The starting design was an 89-residue minibinder modelled against a DUF1828 domain-containing protein from Pseudomonas. All structures and binding effects described here were predicted, and none was measured.

Target sequence: MDNISCNDFFERSGWHCQTIETGSRIATYISTPFTLRGGKSLDFYLFAEAGNLEFTDDGITLFALRSLGYPLGDKRNWRSLENIAIRHGFSLSDAGAFETVFIESELSIWGAKILRLFSSIATWEEDRFSEGDTDFSLTQEVELMLRAKDPTRHLDRNVLINVGGTGTHFDFLWGSTYVDSVTPTANAINARLRKALLVNKAEDPVDMLFIVDDRDKPTKADEEIAVLGDLAPTIRITDFEQFFSPGTH

Starting binder: MKKIDDEKIKEKIEELGYDPKNVTVDTLKELLDANPELTLVEVVQFLKHHRLENGASSELIKQYAEYLKEYFKLDEDEKQEVIHFISRF

This is the structural model for those sequences.
């Protein structure tokens, strides 16, 4: 019986390494066992330049997150991921790539930093998934909008109510209205459809409002708003001021 | 959960009877039809590495992206991003 070799351990545990020739340069492509919820691994490229190593993920991680429905087309929503990058010694470029350059002799230090970066990105996604379909950055923006629109109206965050024996979460209670902020993805909209049906069938239905982020994909958002609007009041985030004009004059 | 890498995609292409070093749009269509579990990002990254290793014309890359737009129901901005991603490096 043979022991597992070092190479077998790394390949079979989810590490993959490949040399790619890019015309004038050679890249080392490394795929790691860290994954996003869709199963996409967190990967990167290394290029050697004059005693330095250039690290980049070529923007694949943000691209993958956007494909999963996270609203990362708007750079304002990159703030938490950019903070993660900076914390571990990386930057997030204008093109959405995690990048750094380091001295080749420091690879053992930077190898650990790469693992910490990817672990933090995976945790970032897990935290958002565990909080339901709500985008944490979108929820923060909507909170500011609600407070600015009517500073005297009661606003609770992360409200849980019992509807027919089922715990039902809303992002806010704003006065007497339960509010969710929603990305226009099929999963997020379908979750709100189910929530709205549950609430509407309850013995004591509550007033609901869905605020859909139409800033990245307005045509897709309009299609989803039409569907959700059949069950509960639903508005575009870009129409927020018009919908919530004060009741006085 | 289950990781799919370029080598597994190449094996799937070989199982269909095609050459993984020469990925046409028809090969891509049959790959996706037979393997509905493949995600957009896995396919785009595979096509990027395929271009880097074996070459692909800008017209072929546009044809890939047009088919992926139809299959994954992308909008035009998403299609252009796919083209840029496959073409970089």
């Amino acid at each position: 019986m043979d022991n597992i070799s070092c190479n077998d351990f790394f390949e079979r545990s989810g590490w993959h390494c490949q040399t790619i020739e890019t015309g004038s340069r050679i890249a080392t492509y490394i795929s790691t066992p860290f994954t996003l919820r869709g199963g996409k691994s967190l990967d990167f490229y290394l290029f050697a330049e004059a005693g330095n190593l250039e690290f980049t993920d070529d923007g694949i991680t943000l691209f993958a997150l956007r494909s999963l429905g996270y609203p990362l087309g708007d750079k304002r929503n990159w703030r938490s991921l950019e903070n993660i990058a900076i914390r571990h010694g990386f930057s997030l470029s204008d093109a959405g790539a995690f990048e750094t350059v380091f001295i080749e002799s420091e690879l053992s230090i930077w190898g650990a930093k790469i693992l910490r970066l990817f672990s933090s990105i995976a945790t970032w996604e897990e935290d958002r998934f565990s909080e339901g379909d709500t985008d944490f950055s979108l929820t923060q923006e909507v909170e500011l909008m609600l407070r600015a629109k009517d500073p005297t109206r009661h606003l609770d965050r992360n409200v849980l109510i019992n509807v027919g024996g089922t715990g039902t979460h809303f992002d806010f209670l704003w006065g007497s209205t339960y509010v969710d902020s929603v990305t226009p993805t099929a999963n997020a909209i379908n979750a709100r459809l189910r929530k709205a049906l549950l609430v509407n069938k309850a013995e004591d239905p509550v007033d609901m409002l869905f605020i859909v982020d139409d800033r990245d994909k307005p045509t897709k958002a309009d299609e989803e708003i039409a569907v959700l609007g059949d069950l509960a009041p639903t508005i575009r985030i870009t129409d927020f001021e018009q919908f919530f004009s004060p009741g006085t004059h | 959960m289950k990781k799919i890498d370029d080598e597994k995609i190449k094996e799937k292409i070989e199982e269909l009877g095609y050459d993984p070093k020469n990925v046409t749009v028809d090969t891509l269509k049959e790959l996706l039809d037979a393997n509905p579990e493949l995600t957009l990002v896995e396919v785009v990254q595979f096509l990027k590495h395929h271009r880097l290793e074996n070459g692909a014309s800008s017209e072929l890359i546009k044809q890939y992206a047009e088919y992926l737009k139809e299959y994954f129901k992308l909008d035009e901005d998403e299609k252009q991003e796919v083209i840029h991603f496959i073409s970089r490096f």

The binder's third helix lay across the target. At one end, Leu40, Val41 and Val44 gathered around target Phe63; at the other, His49 and Leu52 covered a strand surface around target Ile20. The fifth helix and tail added Glu81, Phe85, Arg88 and Phe89. Salt bridges joined binder Lys48 and Arg88 to target Asp58, and binder Glu81 to target Arg66. Each mutant was built on, and compared with, the best design so far, called the incumbent.

The first mutant combined His49Tyr and Glu53Ser. His49 had touched target Ile20 and Tyr29 and hydrogen-bonded to Tyr45, while Glu53 had bonded to target Gln18. In the prediction, the mutant seemed to bind less strongly than the incumbent. It had no reliable pose, so disruption of those hydrogen bonds was only a possible cause.

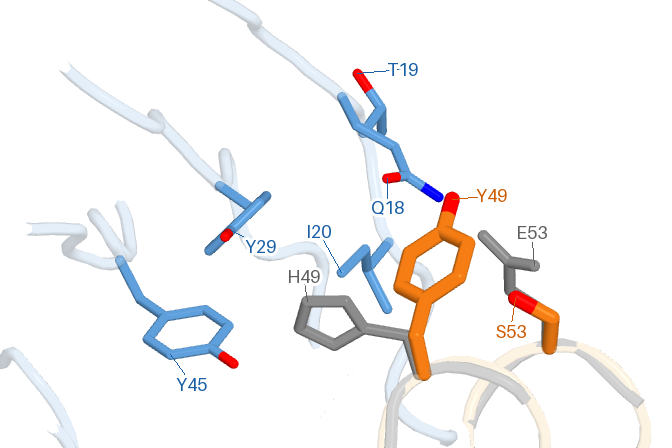
His49Tyr and Glu53Ser overlaid on the earlier pose, with old side chains gray, new ones orange, and target residues including Gln18, Ile20 and Tyr45 blue. Only one of the repeated predictions is pictured each time, with dashes for its possible hydrogen bonds; a bond that most other predictions lack is treated as absent in the text.

Leu52Gly came with Asp75His. Leu52 had rested against target Ile20 and Thr22; Asp75, in a loop, had no lasting partner. Predicted binding went sharply downward, and the binder could not be placed with confidence. Glycine may have both removed packing and destabilized the helix.

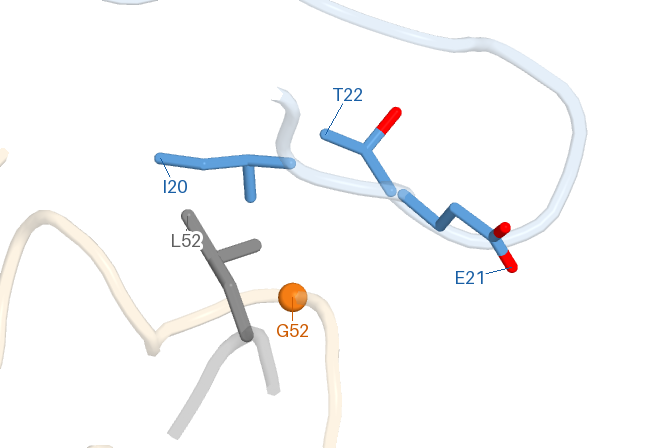
Leu52Gly overlaid on the earlier pose, beside target Ile20, Glu21 and Thr22.

Leu40Thr and Phe89Ser made two hydrophobic positions polar. Leu40 had met target Phe63, and Phe89 had lain against target Tyr45, Phe47, Thr56 and Asp58. The pair was predicted to be strongly affinity-lowering. No dependable pose emerged, plausibly because small hydroxyl side chains covered the target's aromatic rings poorly.

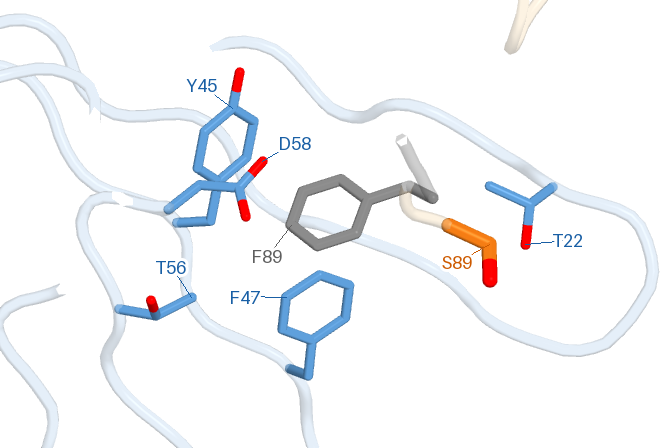
Phe89Ser beside target Tyr45, Phe47, Thr56 and Asp58.

Lys48Leu and Arg88Tyr replaced both salt-bridge partners of target Asp58. With them in place, computed binding fell steeply. The pose was uncertain, but leaving that carboxylate without a positive partner was a likely cost.

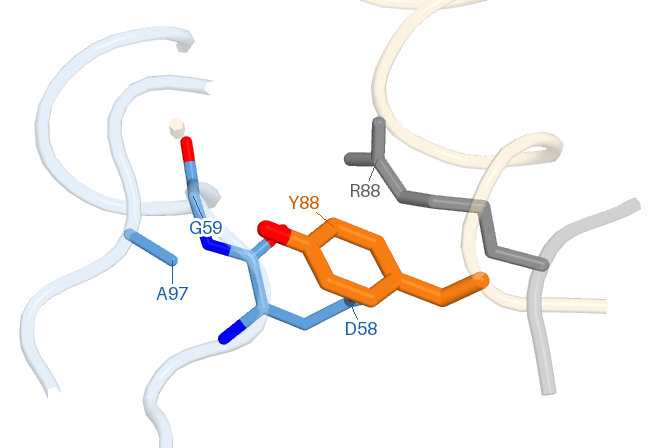
Arg88Tyr overlaid on the earlier pose, near target Asp58, Gly59 and Ala97.

Leu52Gln and Val82Met changed the leucine over target Ile20 and Thr22 and a fifth-helix valine that grazed target Phe63. Grafting them onto the incumbent loosened its predicted grip. The pose shifted, with Gln52 keeping the leucine's neighbours and Met82 settling against target Phe63. These contacts did not explain the loss.

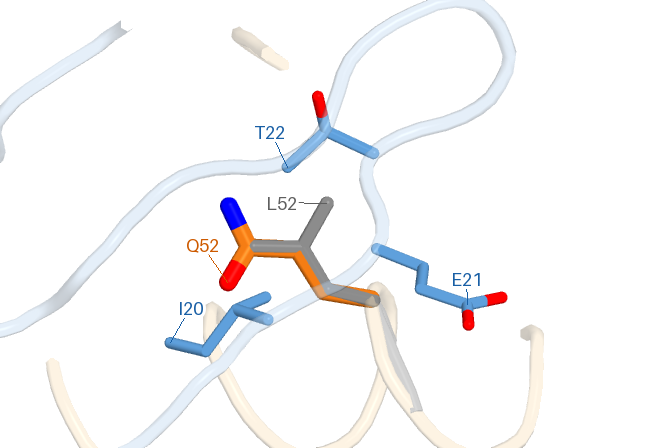
Leu52Gln near target Ile20 and Thr22, with the old binder overlaid on the new pose.

His49Ser and Phe89Ile replaced two rings that had both touched target Tyr45. Introduced into the binder, they compromised its predicted affinity. No trustworthy pose resulted, though reduced coverage of the strands around that tyrosine offered a plausible explanation.

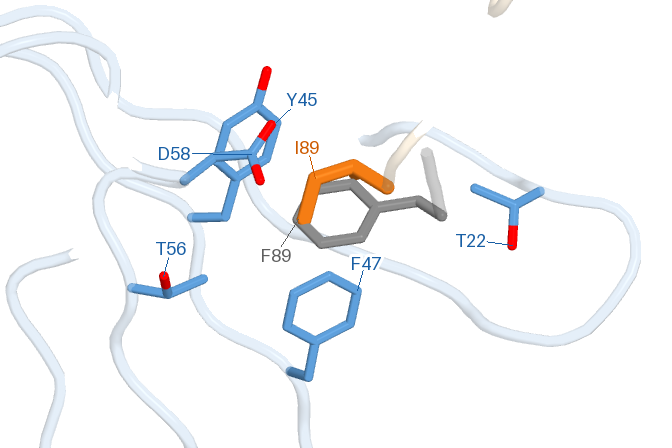
Phe89Ile beside target Thr22, Tyr45 and Phe47.

Leu52His was paired with Phe85Ile. Leu52 had covered target Ile20 and Thr22, and Phe85 had leaned on target Asp58 and Ile60. The modelled mutant seemed to bind about as strongly as the incumbent and was not kept. In a shifted pose, His52 retained the leucine's contacts and Ile85 met target Ile60 and Phe63. Binder Lys3 reached target Gly14, while Glu81 lost its bridge to target Arg66, so gains and losses may have cancelled.

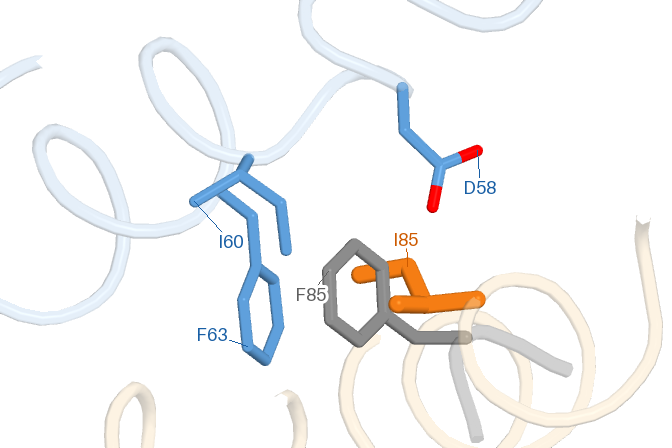
Phe85Ile beside target Asp58, Ile60 and Phe63.

Glu53Asn and Phe85Trp altered the partner of target Gln18 and the ring beside target Asp58 and Ile60. The direction of predicted binding was downward. Asn53 only brushed target Ile20 and Glu21. Trp85 touched target Ile60 and hydrogen-bonded to the Asp58 backbone, and binder Gln45 gained a bond to target Asp43. These additions apparently did not offset the bulkier ring or the lost bond to target Gln18.

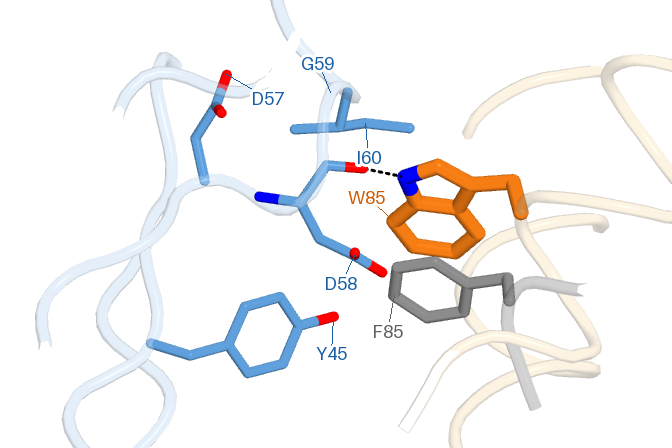
Phe85Trp beside target Asp58, Gly59 and Ile60.

Lys3Phe and Asp5Val changed two residues near the binder's N-terminus, neither in steady contact with the target. The pair was predicted to be affinity-preserving, and the incumbent stayed. Phe3 lay against target His16 while Val5 found no partner, suggesting that the extra hydrophobic surface brought little net benefit.

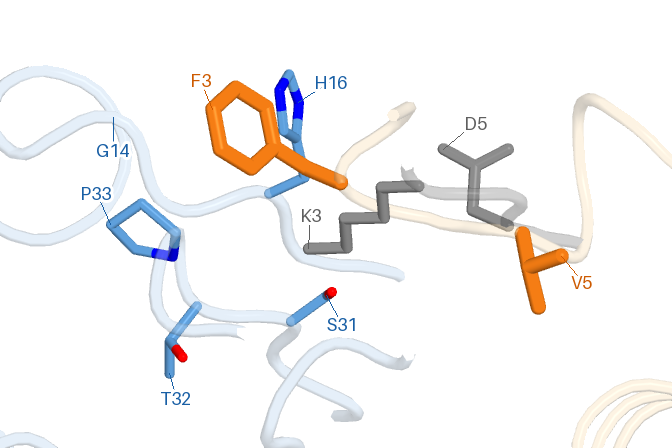
Lys3Phe and Asp5Val with target His16 and Pro33, the old binder overlaid on the new pose.

Ile4Ser accompanied Phe85Gln. Ile4, in the N-terminal loop, had made no persistent contact, whereas Phe85 had touched target Asp58 and Ile60. With both mutations in place, predicted binding rose greatly, and this mutant became the incumbent. Ser4 touched target His16 and hydrogen-bonded to target Gln18, which lost its bond to binder Glu53. Gln85 met target Phe63, Gln45 reached target Ile60, and Arg88 bonded to the backbone of target Ala95. Serine may have anchored the loop, and glutamine may have suited the partly polar site better, but neither was tested alone.

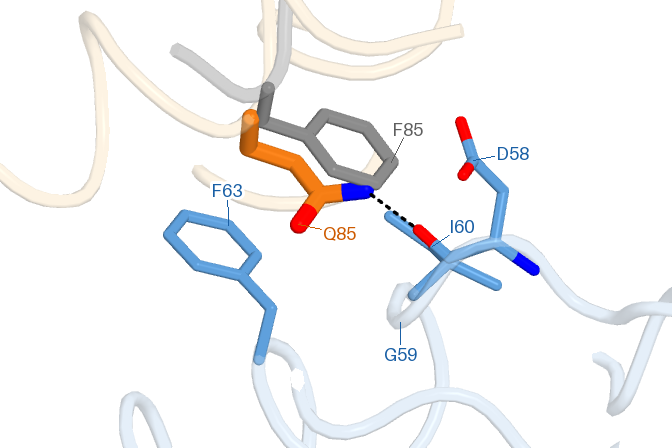
Phe85Gln beside target Asp58, Ile60 and Phe63.

Arg88Asp reversed the charge of a tail residue that had formed a salt bridge with target Asp58 and bonded to the target backbone there and at Ala95. Grafting it onto the incumbent loosened the modelled grip. Asp88 stayed against target Asp58, probably turning attraction into repulsion, and the backbone bonds disappeared.

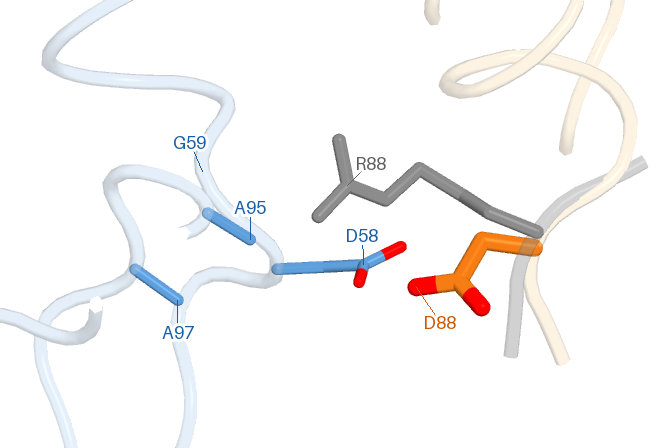
Arg88Asp beside target Asp58 and Ala95.

Met1Asn came with Gln45Tyr. Met1 had skimmed target His16; Gln45, in the third helix, had hydrogen-bonded to target Tyr29 and Lys40 and touched Ile60. Together, the mutations gave a lower computed affinity. Asn1 held no contact. The new tyrosine bonded to the backbone of target Asp58 and Ile60 and pressed against Ile60 and Phe63, while binder Val41 lost target Ile60. The ring may have crowded an already occupied patch.

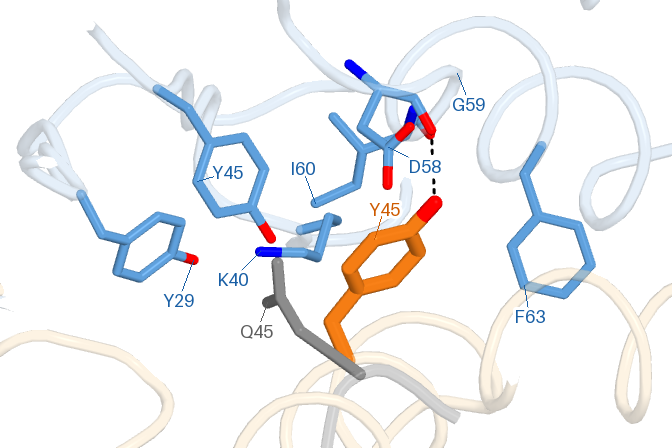
Binder Gln45Tyr among target Tyr29, Lys40, Asp58, Ile60 and Phe63.

Arg88Pro and Phe89Tyr altered the tail, where arginine had held target Asp58 and Ala95 and phenylalanine had covered the patch around target Tyr45 and Phe47. This mutant appeared in the model to bind far less strongly. The pose shifted and both residues disengaged, although binder Gln45 gained a bond to target Asp43. Proline, uncharged and conformationally restrictive, may have pulled the tail away, so tyrosine could not be judged separately.

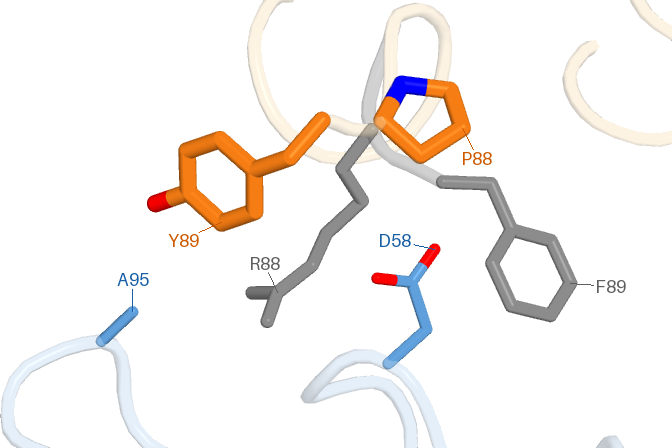
Arg88Pro and Phe89Tyr with target Asp58 and Ala95, the old binder overlaid on the new pose.

Glu81Asp shortened a fifth-helix residue that had touched target Phe63 and formed a salt bridge with Arg66. Predicted binding moved upward, and the mutation was carried forward. Asp81 kept both interactions, while binder Gln45 lost its hydrogen bond to target Lys40. The contacts showed no obvious gain; perhaps the shorter side chain gave up less freedom in forming the bridge.

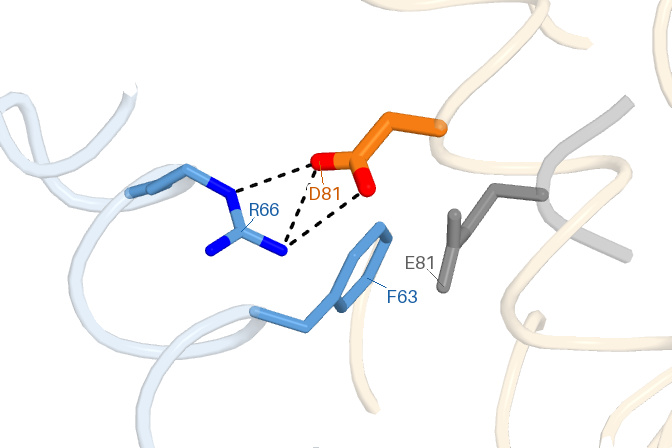
Glu81Asp beside target Phe63 and Arg66.

Lys2His was combined with Val82Ala. Lys2 had only glanced off target Pro33, and Val82 by now rested on target Phe63. The pair was predicted to be affinity-enhancing and joined the incumbent. His2 lay along target Ser31, Thr32 and Pro33, hydrogen-bonding to Ser31 and the Thr32 backbone, while Ala82 still touched target Phe63. Firmer anchoring of the N-terminus was a plausible reason, though the smaller alanine may also have helped.

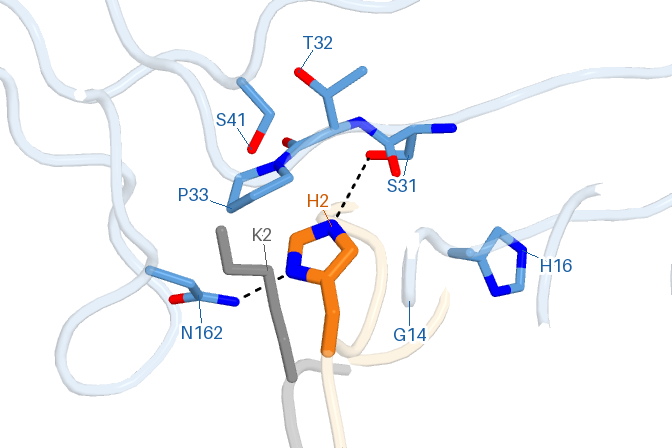
Lys2His beside target Ser31, Thr32 and Pro33.

Asp5His and Gln45Trp followed. In this incumbent, Asp5 formed a salt bridge with target Lys40 close to the like-charged Asp43, and Gln45 touched target Lys40 and Ile60 and bonded to target Tyr45. With the pair in place, expected binding fell. His5 touched target Lys40 and bonded to Ser41. Trp45 kept the tyrosine bond and spread over target Gly59, Ile60 and Phe63, while binder Val41 and Gln85 lost target Ile60. Crowding again seemed possible, as did a cost from the missing salt bridge.

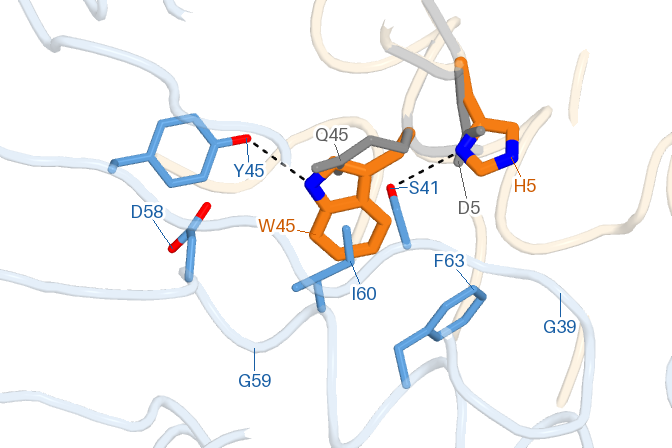
Asp5His and Gln45Trp with target Ser41, Tyr45, Ile60 and Phe63, the old binder overlaid on the new pose.

Asp5Glu and Phe89Leu changed the partner of target Lys40 and the ring over target Thr22, Tyr45, Phe47, Thr56 and Asp58. Once introduced, they left predicted affinity about the same and were not retained. Glu5 kept the bridge and bonded to the backbone of target Ser41. Leu89 covered the same patch except target Thr56, adding a backbone hydrogen bond to Asp58. Preserving charge at one site and hydrophobicity at the other apparently sufficed.

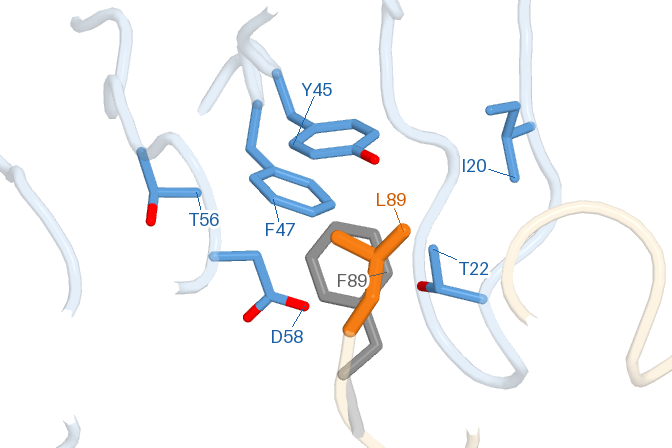
Phe89Leu beside target Thr22, Tyr45, Phe47 and Asp58.

Glu7Tyr came with Phe89Trp. Glu7, in the first helix, had hydrogen-bonded to target His16, and Phe89 had occupied the patch around target Phe47. The mutant seemed, by prediction, to bind less strongly than the incumbent. Tyr7 had no stable partner, while Trp89 lost target Thr56 but bonded to Asp58. Since the leucine mutant had also lost that threonine contact without net harm, the missing bond to target His16 or tryptophan's bulk was a likelier cause.

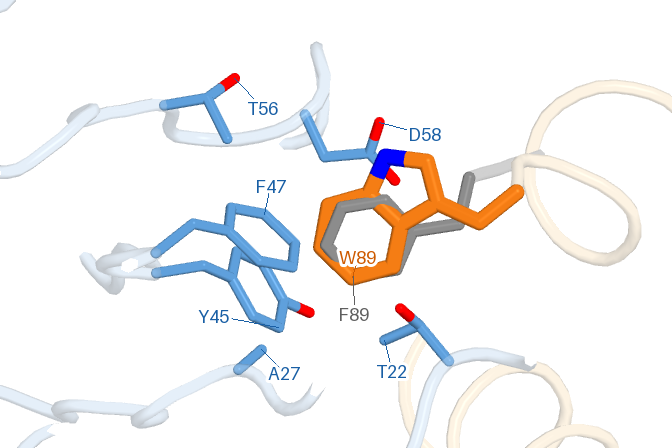
Phe89Trp beside target Tyr45, Phe47, Thr56 and Asp58.

The best design overall carried Lys2His, Ile4Ser, Glu81Asp, Val82Ala and Phe85Gln. It had a confidently modelled interface and was predicted to bind far better than the start.

Final binder: MHKSDDEKIKEKIEELGYDPKNVTVDTLKELLDANPELTLVEVVQFLKHHRLENGASSELIKQYAEYLKEYFKLDEDEKQDAIHQISRF

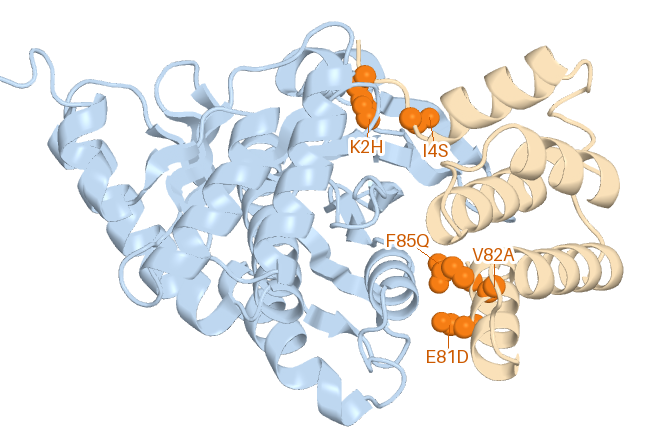
The final complex, with the target pale blue, the binder pale orange and the mutated side chains as orange spheres.

The predictions favored a binder with a hydrophobic core contact and well-placed polar partners around it. Binder Leu40, Val41 and Val44 covered target Phe63, while His49 and Leu52 covered the strands, although none was tested alone. Position 89 suited phenylalanine or, alongside Asp5Glu, leucine. Target Asp58 called for positive charge, supplied by binder Lys48 and Arg88, with the clearest evidence for the arginine, and target Arg66 was better served by aspartate than glutamate at binder position 81. Hydrogen-bonding residues in the N-terminal loop were favored together with smaller ones in the fifth helix: Ser4 with Gln85, and His2 with Ala82. Mostly on evidence from paired mutations, the predictions argued against large aromatics at binder position 45, glycine at 52, serine at 49 or 89, and above all the loss of positive charge facing target Asp58.